# Shaping a helical minibinder against an anti-sigma factor antagonist

The starting design was a 66-residue minibinder with two helices, and the modelling could not place it reliably on its target, an anti-sigma factor antagonist from Pseudonocardiaceae. All structures and binding outcomes here were computed, not measured.

Starting design: SEEEIDAALRRGRASRRRILELIKRNIIRVIEELLAKRERTEEDEEVIDFLREAYQEIEEELEALA

Target: MMSRMSSAEFQSLSIEVGQGPSGPVLSVRGEVDTVTAPELQAGVEQAMPGSGRVLVVDLSGVTFLSSAGLSVLVQAHQRAGEAGCEVRIVTNASTARVFQLTGLTETLRLFDSADAAREA

Predicted structure:
Amino acid sequence: MMSRMSSAEFQSLSIEVGQGPSGPVLSVRGEVDTVTAPELQAGVEQAMPGSGRVLVVDLSGVTFLSSAGLSVLVQAHQRAGEAGCEVRIVTNASTARVFQLTGLTETLRLFDSADAAREA
Amino acid sequence: SEEEIDAALRRGRASRRRILELIKRNIIRVIEELLAKRERTEEDEEVIDFLREAYQEIEEELEALA
């Protein structure tokens, strides 16, 4: 084990993988910034399902979403399209505002709740 | 074939580049709108700071793709 695991005390991001009816659910909590965005990217890449399936990225527990996080999510959307699968993003009030202000509401598949993302 | 693989990789980079350029354009537009307001709230200033950081990070990504 590398001794540089001290980054845990600077990380404010946790990611848990679950399963929904159409595919995996990536539940994200905390802050997505330049330090933590690579963890989000790795989680998305690891969870990306096969053709015809859905990856739900649940940001309802995210308290801060930086530009690095936006880039990860847009790239996830693109890669899902190339793989023939779909990424659905669950927002809270804070992250929804970020998507709106950066002009991404028509680019990304955004949902107000996990139930809405699951049922879409 | 090797040519098909190379073309697919080139298309992937071009698609990512187009997406990043779209986000960058949106960021510039929003910043300009906020800076043009006669009265900016503290939330407006926080958004501007966020978008400036986003712009810089996107520039770095675009440079890496060049």
């Amino acid at each position: 084990m590398m001794s540089r695991m001290s980054s845990a005390e600077f990380q404010s991001l946790s990611i848990e993988v679950g399963q929904g009816p159409s595919g995996p659910v990536l539940s994200v909590r905390g802050e997505v910034d330049t330090v933590t965005a690579p963890e989000l990217q790795a989680g998305v890449e690891q969870a990306m399902p096969g053709s015809g399936r859905v990856l739900v990225v649940d940001l309802s527990g995210v308290t801060f979403l930086s530009s690095a996080g936006l880039s990860v999510l847009v790239q996830a959307h693109q890669r899902a399209g190339e793989a023939g699968c779909e990424v659905r993003i669950v927002t809270n009030a804070s992250t929804a505002r970020v998507f709106q202000l950066t002009g991404l509401t028509e680019t990304l598949r955004l949902f107000d709740s996990a139930d809405a993302a699951r049922e879409a | 074939s090797e040519e098909e693989i190379d073309a697919a990789l080139r298309r992937g980079r071009a698609s990512r580049r187009r997406i990043l350029e779209l986000i960058k354009r949106n960021i510039i537009r929003v910043i300009e709108e906020l800076l043009a307001k006669r009265e900016r709230t503290e939330e407006d200033e926080e958004v501007i700071d966020f978008l400036r950081e986003a712009y810089q990070e996107i520039e770095e990504e675009l440079e890496a793709l060049a």

Each trial made one or more swaps in the reference, meaning the best design so far, and was compared with it. Target residues are always labelled as such; all others belong to the binder.

## Trial 1: L20K+E57L

L20K+E57L ranked worse than the starting design. It added a positive charge to helix 1 and replaced an acid on helix 2 with a hydrophobic side chain. Neither design had a dependable pose, so contacts could not explain the result.

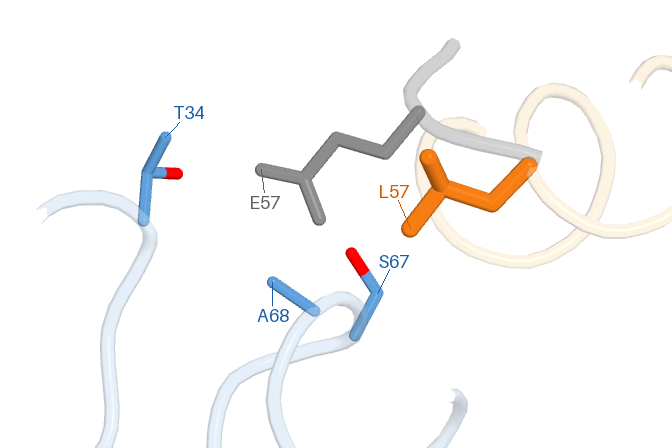
E57L near target T34, S67 and A68, with the old side chain in gray, the new one in orange and target residues in blue. Each close-up shows one of several predicted models, with close polar atoms joined by dashes; only those that persist from model to model count as bonds in the text.

## Trial 2: S15H+V30F

With S15H+V30F, the modelled interaction got weaker. Both swaps put bulky rings on helix 1, and the binder's placement remained uncertain.

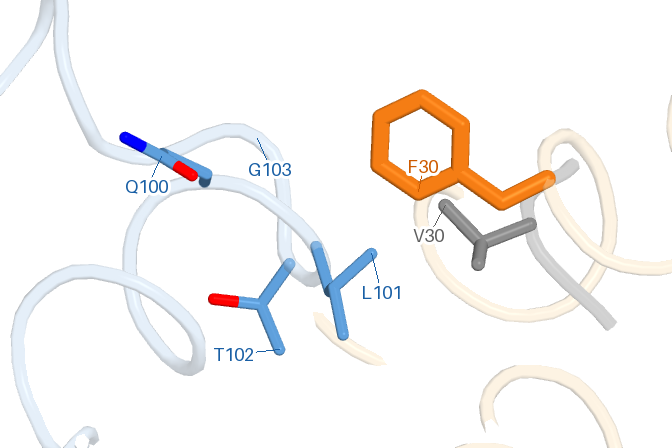
V30F beside target Q100, L101, T102 and G103.

## Trial 3: R16Y+L22F+E57Q+E61A

R16Y+L22F+E57Q+E61A ranked worse. Helix 1 gained aromatic side chains and helix 2 lost acids, but no trustworthy pose emerged and no single swap could be blamed.

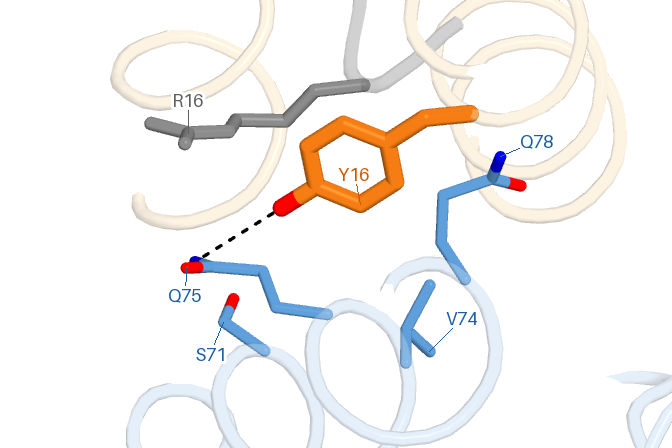
R16Y with target S71, V74, Q75 and Q78.

## Trial 4: A54M

A54M ranked far better and became the reference. The binder now had a well-defined pose, with M54 on helix 2 resting against target L70 and T102. Methionine is long, flexible and nonpolar, so it probably anchored the binder by reaching a hydrophobic patch that alanine could not.

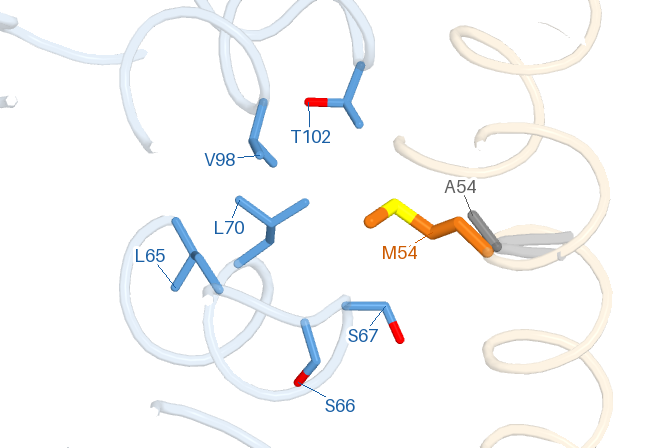
A54M among target S67, L70, V98 and T102, with the earlier binder laid onto the variant's pose.

## Trial 5: R16N+F50M

R16N+F50M weakened the modelled interaction. On helix 1, R16 had hydrogen-bonded to target Q41 and S71 and packed against the latter. The shorter N16 bonded to target S71 and Q75 without that packing. On helix 2, M50 touched target L101 as F50 had. Either arginine's reach or phenylalanine's broad face may have been missed.

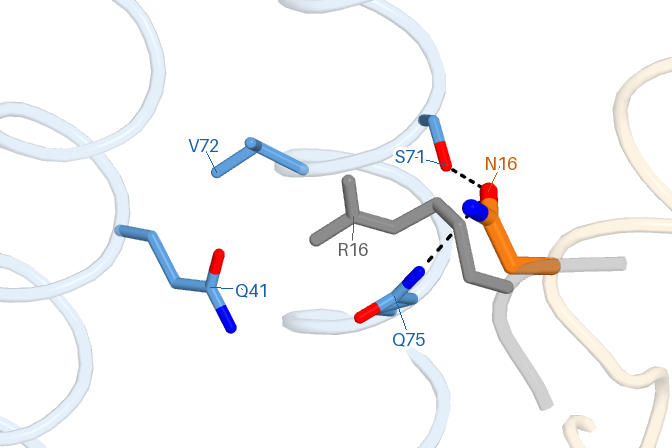
R16N near target Q41, S71 and Q75.

## Trial 6: N26L

N26L ranked worse. N26, on helix 1, had lain against target T102 and G103 and hydrogen-bonded to the backbone of target T102. Leucine, whose side chain cannot make that bond, met target L104 instead, and E61 lost its bond to target S67. The backbone bond may have helped hold the binder in register.

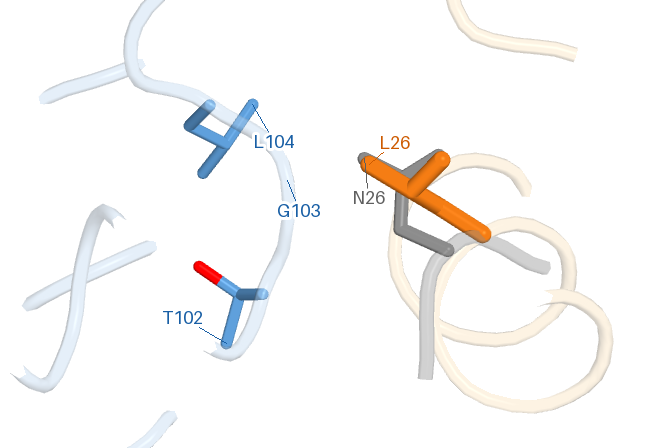
N26L beside target T102, G103 and L104.

## Trial 7: I27V+E43D

I27V+E43D ranked better, and both swaps were carried forward. Each shortened a side chain while keeping its role: position 27 on helix 1 still grazed target T102, and position 43 on helix 2 kept its salt bridge to target R97. R16 stopped packing against target S71. These contacts did not explain the gain.

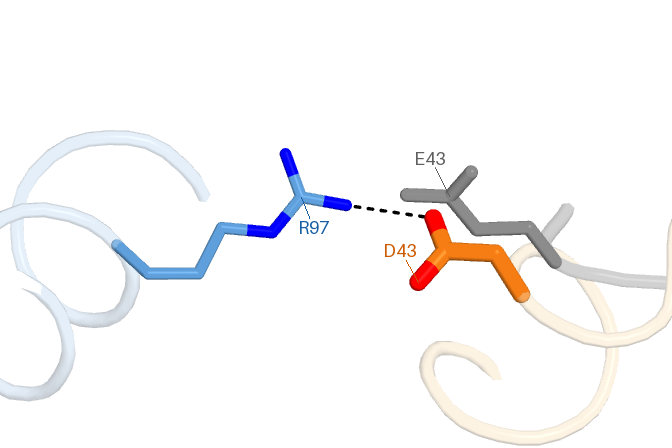
E43D and target R97.

## Trial 8: I19L

I19L made the modelled interaction far weaker. I19, on helix 1, had covered S71, V74 and Q75 on a target helix. Leucine lost target S71, and I23 came away from target T102. Isoleucine branches closer to the backbone than its isomer leucine, so shape apparently mattered here beyond hydrophobicity.

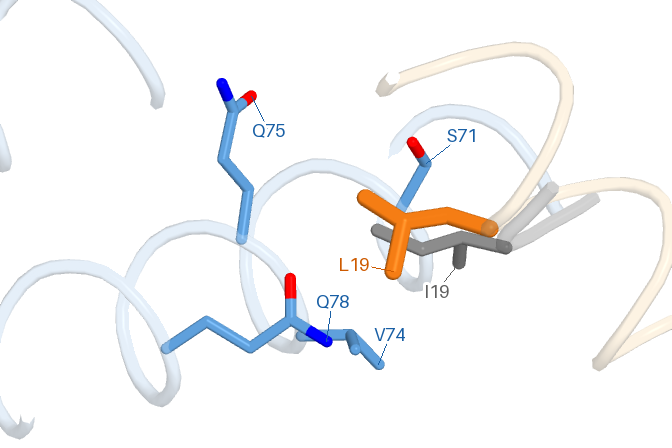
I19L against target S71, V74, Q75 and Q78.

## Trial 9: I19T+E61S

I19T+E61S ranked worse. Threonine, branched like isoleucine but smaller and polar, kept the same partners. On helix 2, E61 had hydrogen-bonded to target S67 and leaned on target A68, whereas serine made no lasting contact. S15 gained a bond to target Q75, but I23 lost target T102 and F50 lost target V98. Either shortening could have loosened the fit.

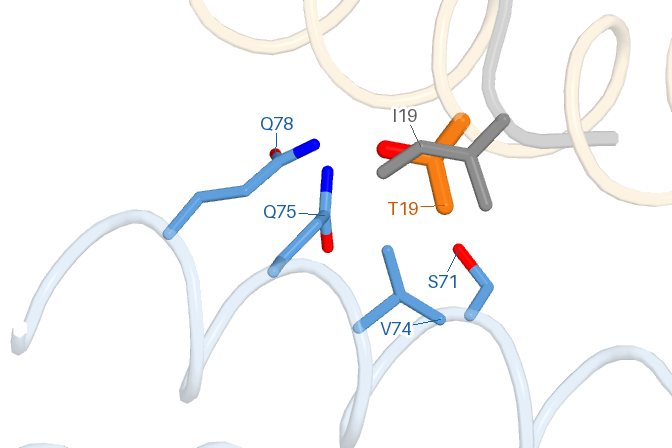
I19T with target S71, V74, Q75 and Q78.

## Trial 10: E57H+E61W

E57H+E61W ranked far worse, and the binder could no longer be placed with confidence. E57 had only brushed target S66 and S67, while E61 had engaged target S67 and A68. Replacing both flexible acids with rings may have crowded this end of the target helix.

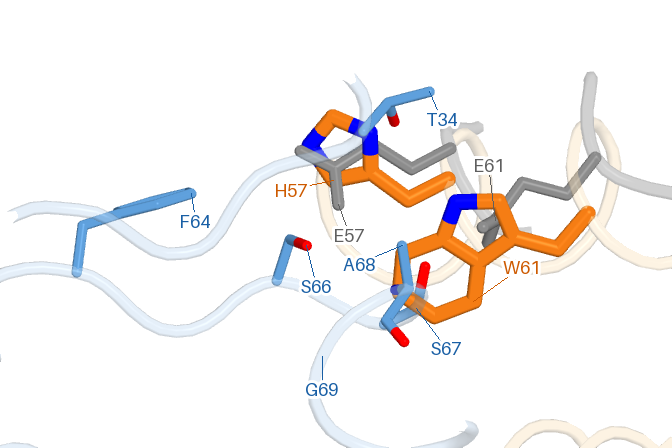
E57H+E61W near target T34, S66, S67 and A68, with the variant laid onto the earlier design's pose.

## Trial 11: E4G

E4G strengthened the modelled interaction and joined the reference. Neither residue at this position, early in helix 1, held a contact with the target. Elsewhere, L9 and R13 settled against target Q78, and L20 against target S67. The effect seemed indirect, perhaps through a more flexible helix end or the removal of a charge.

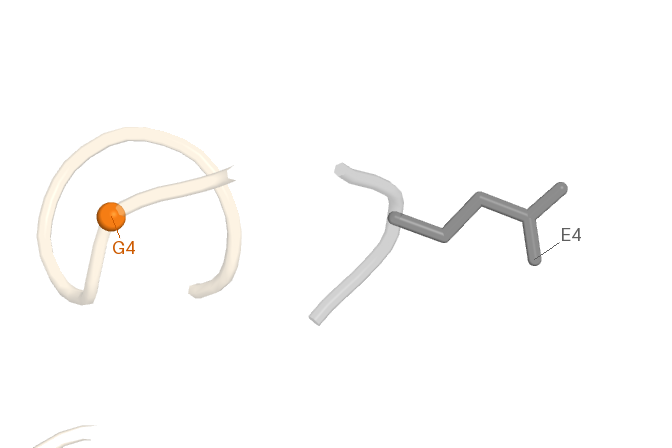
E4G, with the earlier binder laid onto the variant's pose and no target residue near enough to draw.

## Trial 12: L20F

L20F ranked far worse. Leucine had packed against target S67 and S71, and the ring added target A68. However, E61 lost its hold on target S67 and A68, and R13 left target Q78. In this setting, the ring seemingly won its extra contact at the expense of E61.

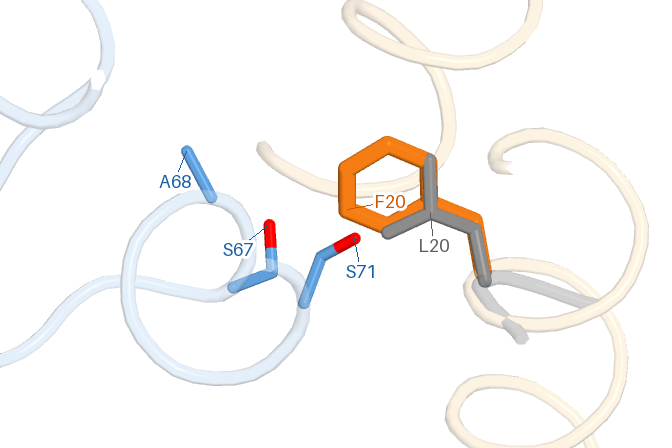
L20F beside target S67, A68 and S71.

## Trial 13: E61H

With E61H, the modelled interaction got weaker. Histidine stayed against target A68 but lost the hydrogen bond to target S67. E57 gained a bond to target S66 and packing against target S67, which apparently did not make up for the loss.

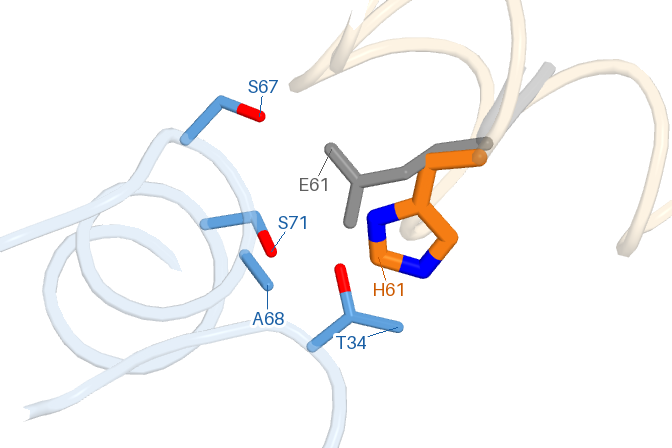
E61H near target T34, S67, A68 and S71.

## Trial 14: R13W+V47Q

R13W+V47Q ranked worse. R13 had rested on target Q78, close to the like charge of target R79. Tryptophan removed that repulsion but only skimmed target Q78 and E82. On helix 2, Q47 kept valine's contact with target L101 and added target R97, while I5 reached target L104 and L51 reached target L101. Lost packing at position 13, or a polar amide beside a target leucine, may have outweighed these gains.

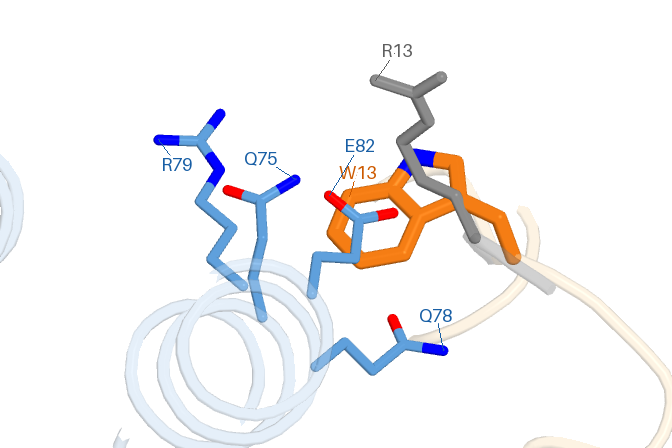
R13W with target Q75, Q78, R79 and E82.

## Trial 15: S15E

S15E left the ranking essentially unchanged and was not kept. Serine had scarcely reached target Q75, whereas glutamate hydrogen-bonded to it and formed a salt bridge with target R79. R11 paired with target E82 but also approached the positive target R79. Target Q78 gained packing from I19 while losing L9, R13 and a bond to the A14 backbone. The gains and losses plausibly cancelled.

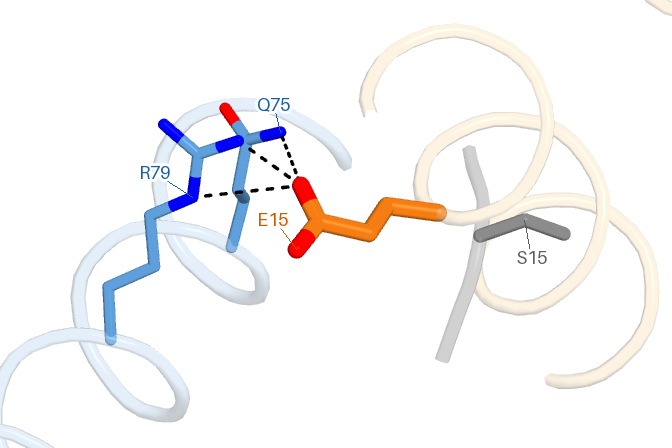
S15E beside target Q75 and R79.

## Trial 16: R16Q+E61H

R16Q+E61H ranked worse. Q16 made only glancing contact with target S71 and Q75, giving up arginine's hydrogen bond to the former. H61 again lacked the bond to target S67. Because E61H had lowered the ranking alone, the share due to R16Q was unclear.

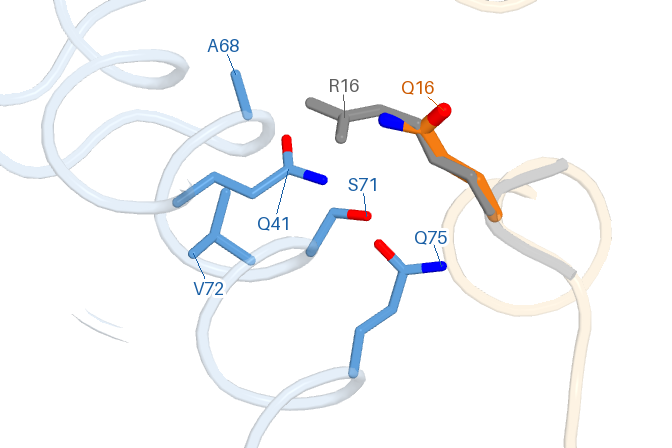
R16Q among target Q41, A68, S71 and Q75.

## Trial 17: R16M

After R16M, the modelled interaction was far weaker. Methionine lay against target S71 without arginine's hydrogen bond, and R13 lost its packing with target Q78. This suggested that the pose depended on arginine's charged, hydrogen-bonding tip as well as its length.

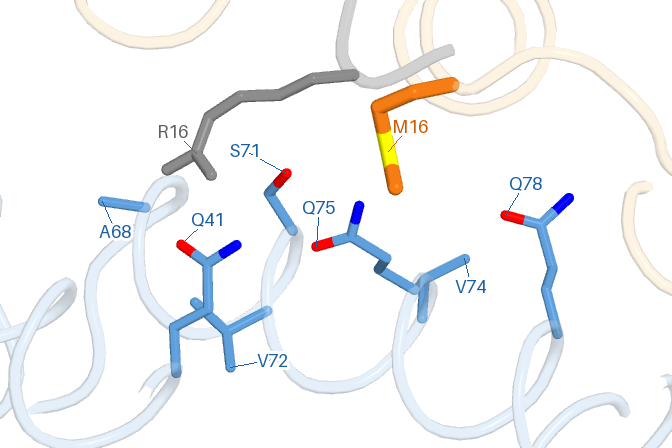
R16M near target Q41, S71, Q75 and Q78.

## Trial 18: L20K

L20K ranked worse. Lysine traded leucine's packing against target S67 and S71 for a hydrogen bond to target S71, while R16 lost its own bond to that serine. R13 also left target Q78, although I5 reached target T107. K20 and R16, a helical turn apart and both positive, may have competed for the same partner.

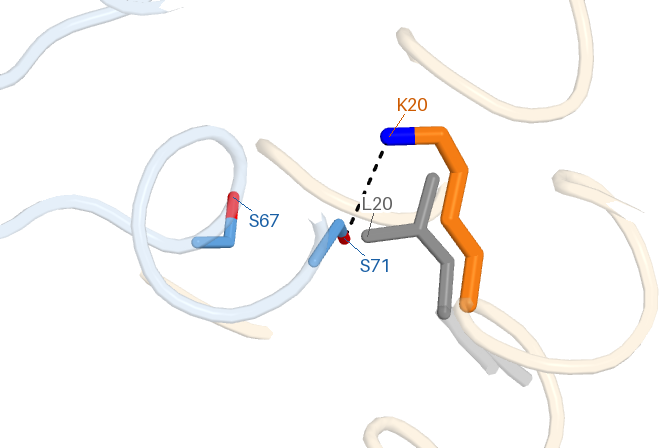
L20K with target S67 and S71.

## Trial 19: G12E+S15E+L20F+V47A

G12E+S15E+L20F+V47A ranked better and became the reference, in a shifted pose. G12 had hardly touched target Q78. E12 hydrogen-bonded to target Q41 and Q75 and formed a salt bridge with target R79, despite lying near the negative target E45. E15 also paired with target R79, and both bonded to and packed against target Q75.

F20 added target A68 to leucine's contacts, and the smaller A47 still met target L101, now joined by L51. N26 gained packing and a backbone hydrogen bond at target G103, while L9, R13 and A14 let go of target Q78.

Alone, L20F had ranked far worse and S15E had been neutral. The shift may have accommodated the ring while the acids engaged target R79, but no swap could be credited individually.

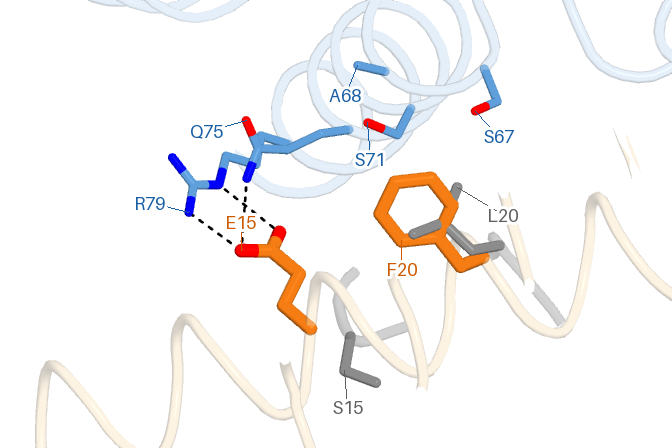
L20F and S15E with target S67, A68, S71, Q75 and R79.

## The resulting design

The best design came from trial 19 and carried E4G+G12E+S15E+L20F+I27V+E43D+V47A+A54M. It ranked far better than the start, with a confidently predicted interface.

Final design: SEEGIDAALRRERAERRRIFELIKRNVIRVIEELLAKRERTEDDEEAIDFLREMYQEIEEELEALA

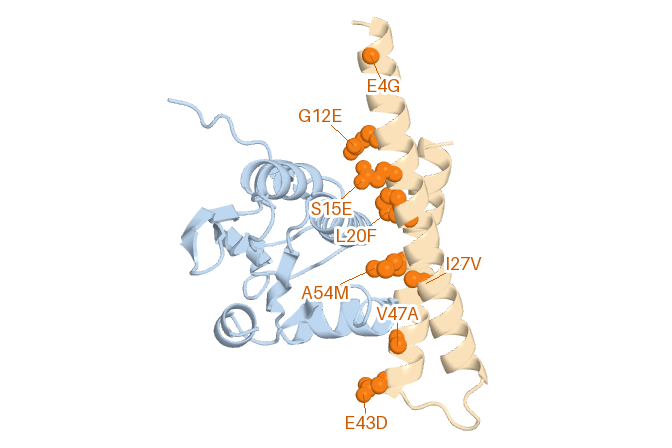
The whole final complex, with the target in pale blue, the binder in pale orange and side chains that differ from the start as orange spheres.

## What this target wants from a binder

The predictions favored a hydrophobic center built around a long, flexible side chain at position 54, where methionine met target S67, L70 and T102. Isoleucine at 19 fitted target S71, V74 and Q75, supported by I23 against target L70 and S71 and I58 against target S67. Nonpolar V30, A47, F50 and L51 gathered around target L101. Position 20 suited a hydrophobic residue, although phenylalanine was favored only alongside other swaps.

Around that center, the predictions favored specific polar partners: asparagine at 26 for the backbone of target T102 and G103 and, in the final combination, glutamates at 12 and 15 facing target Q75 and R79. E57 supplied a hydrogen bond to target S67. R16 and E61 were preferred over every replacement tried before the pose shifted, though neither was among the final design's main contacts.

The modelled interaction suffered from altered branching at 19, leucine at 26, methionine at 16, lysine at 20, and rings at 57 and 61 together. These are the swaps to avoid, and several showed why a new contact must be weighed against those it displaces.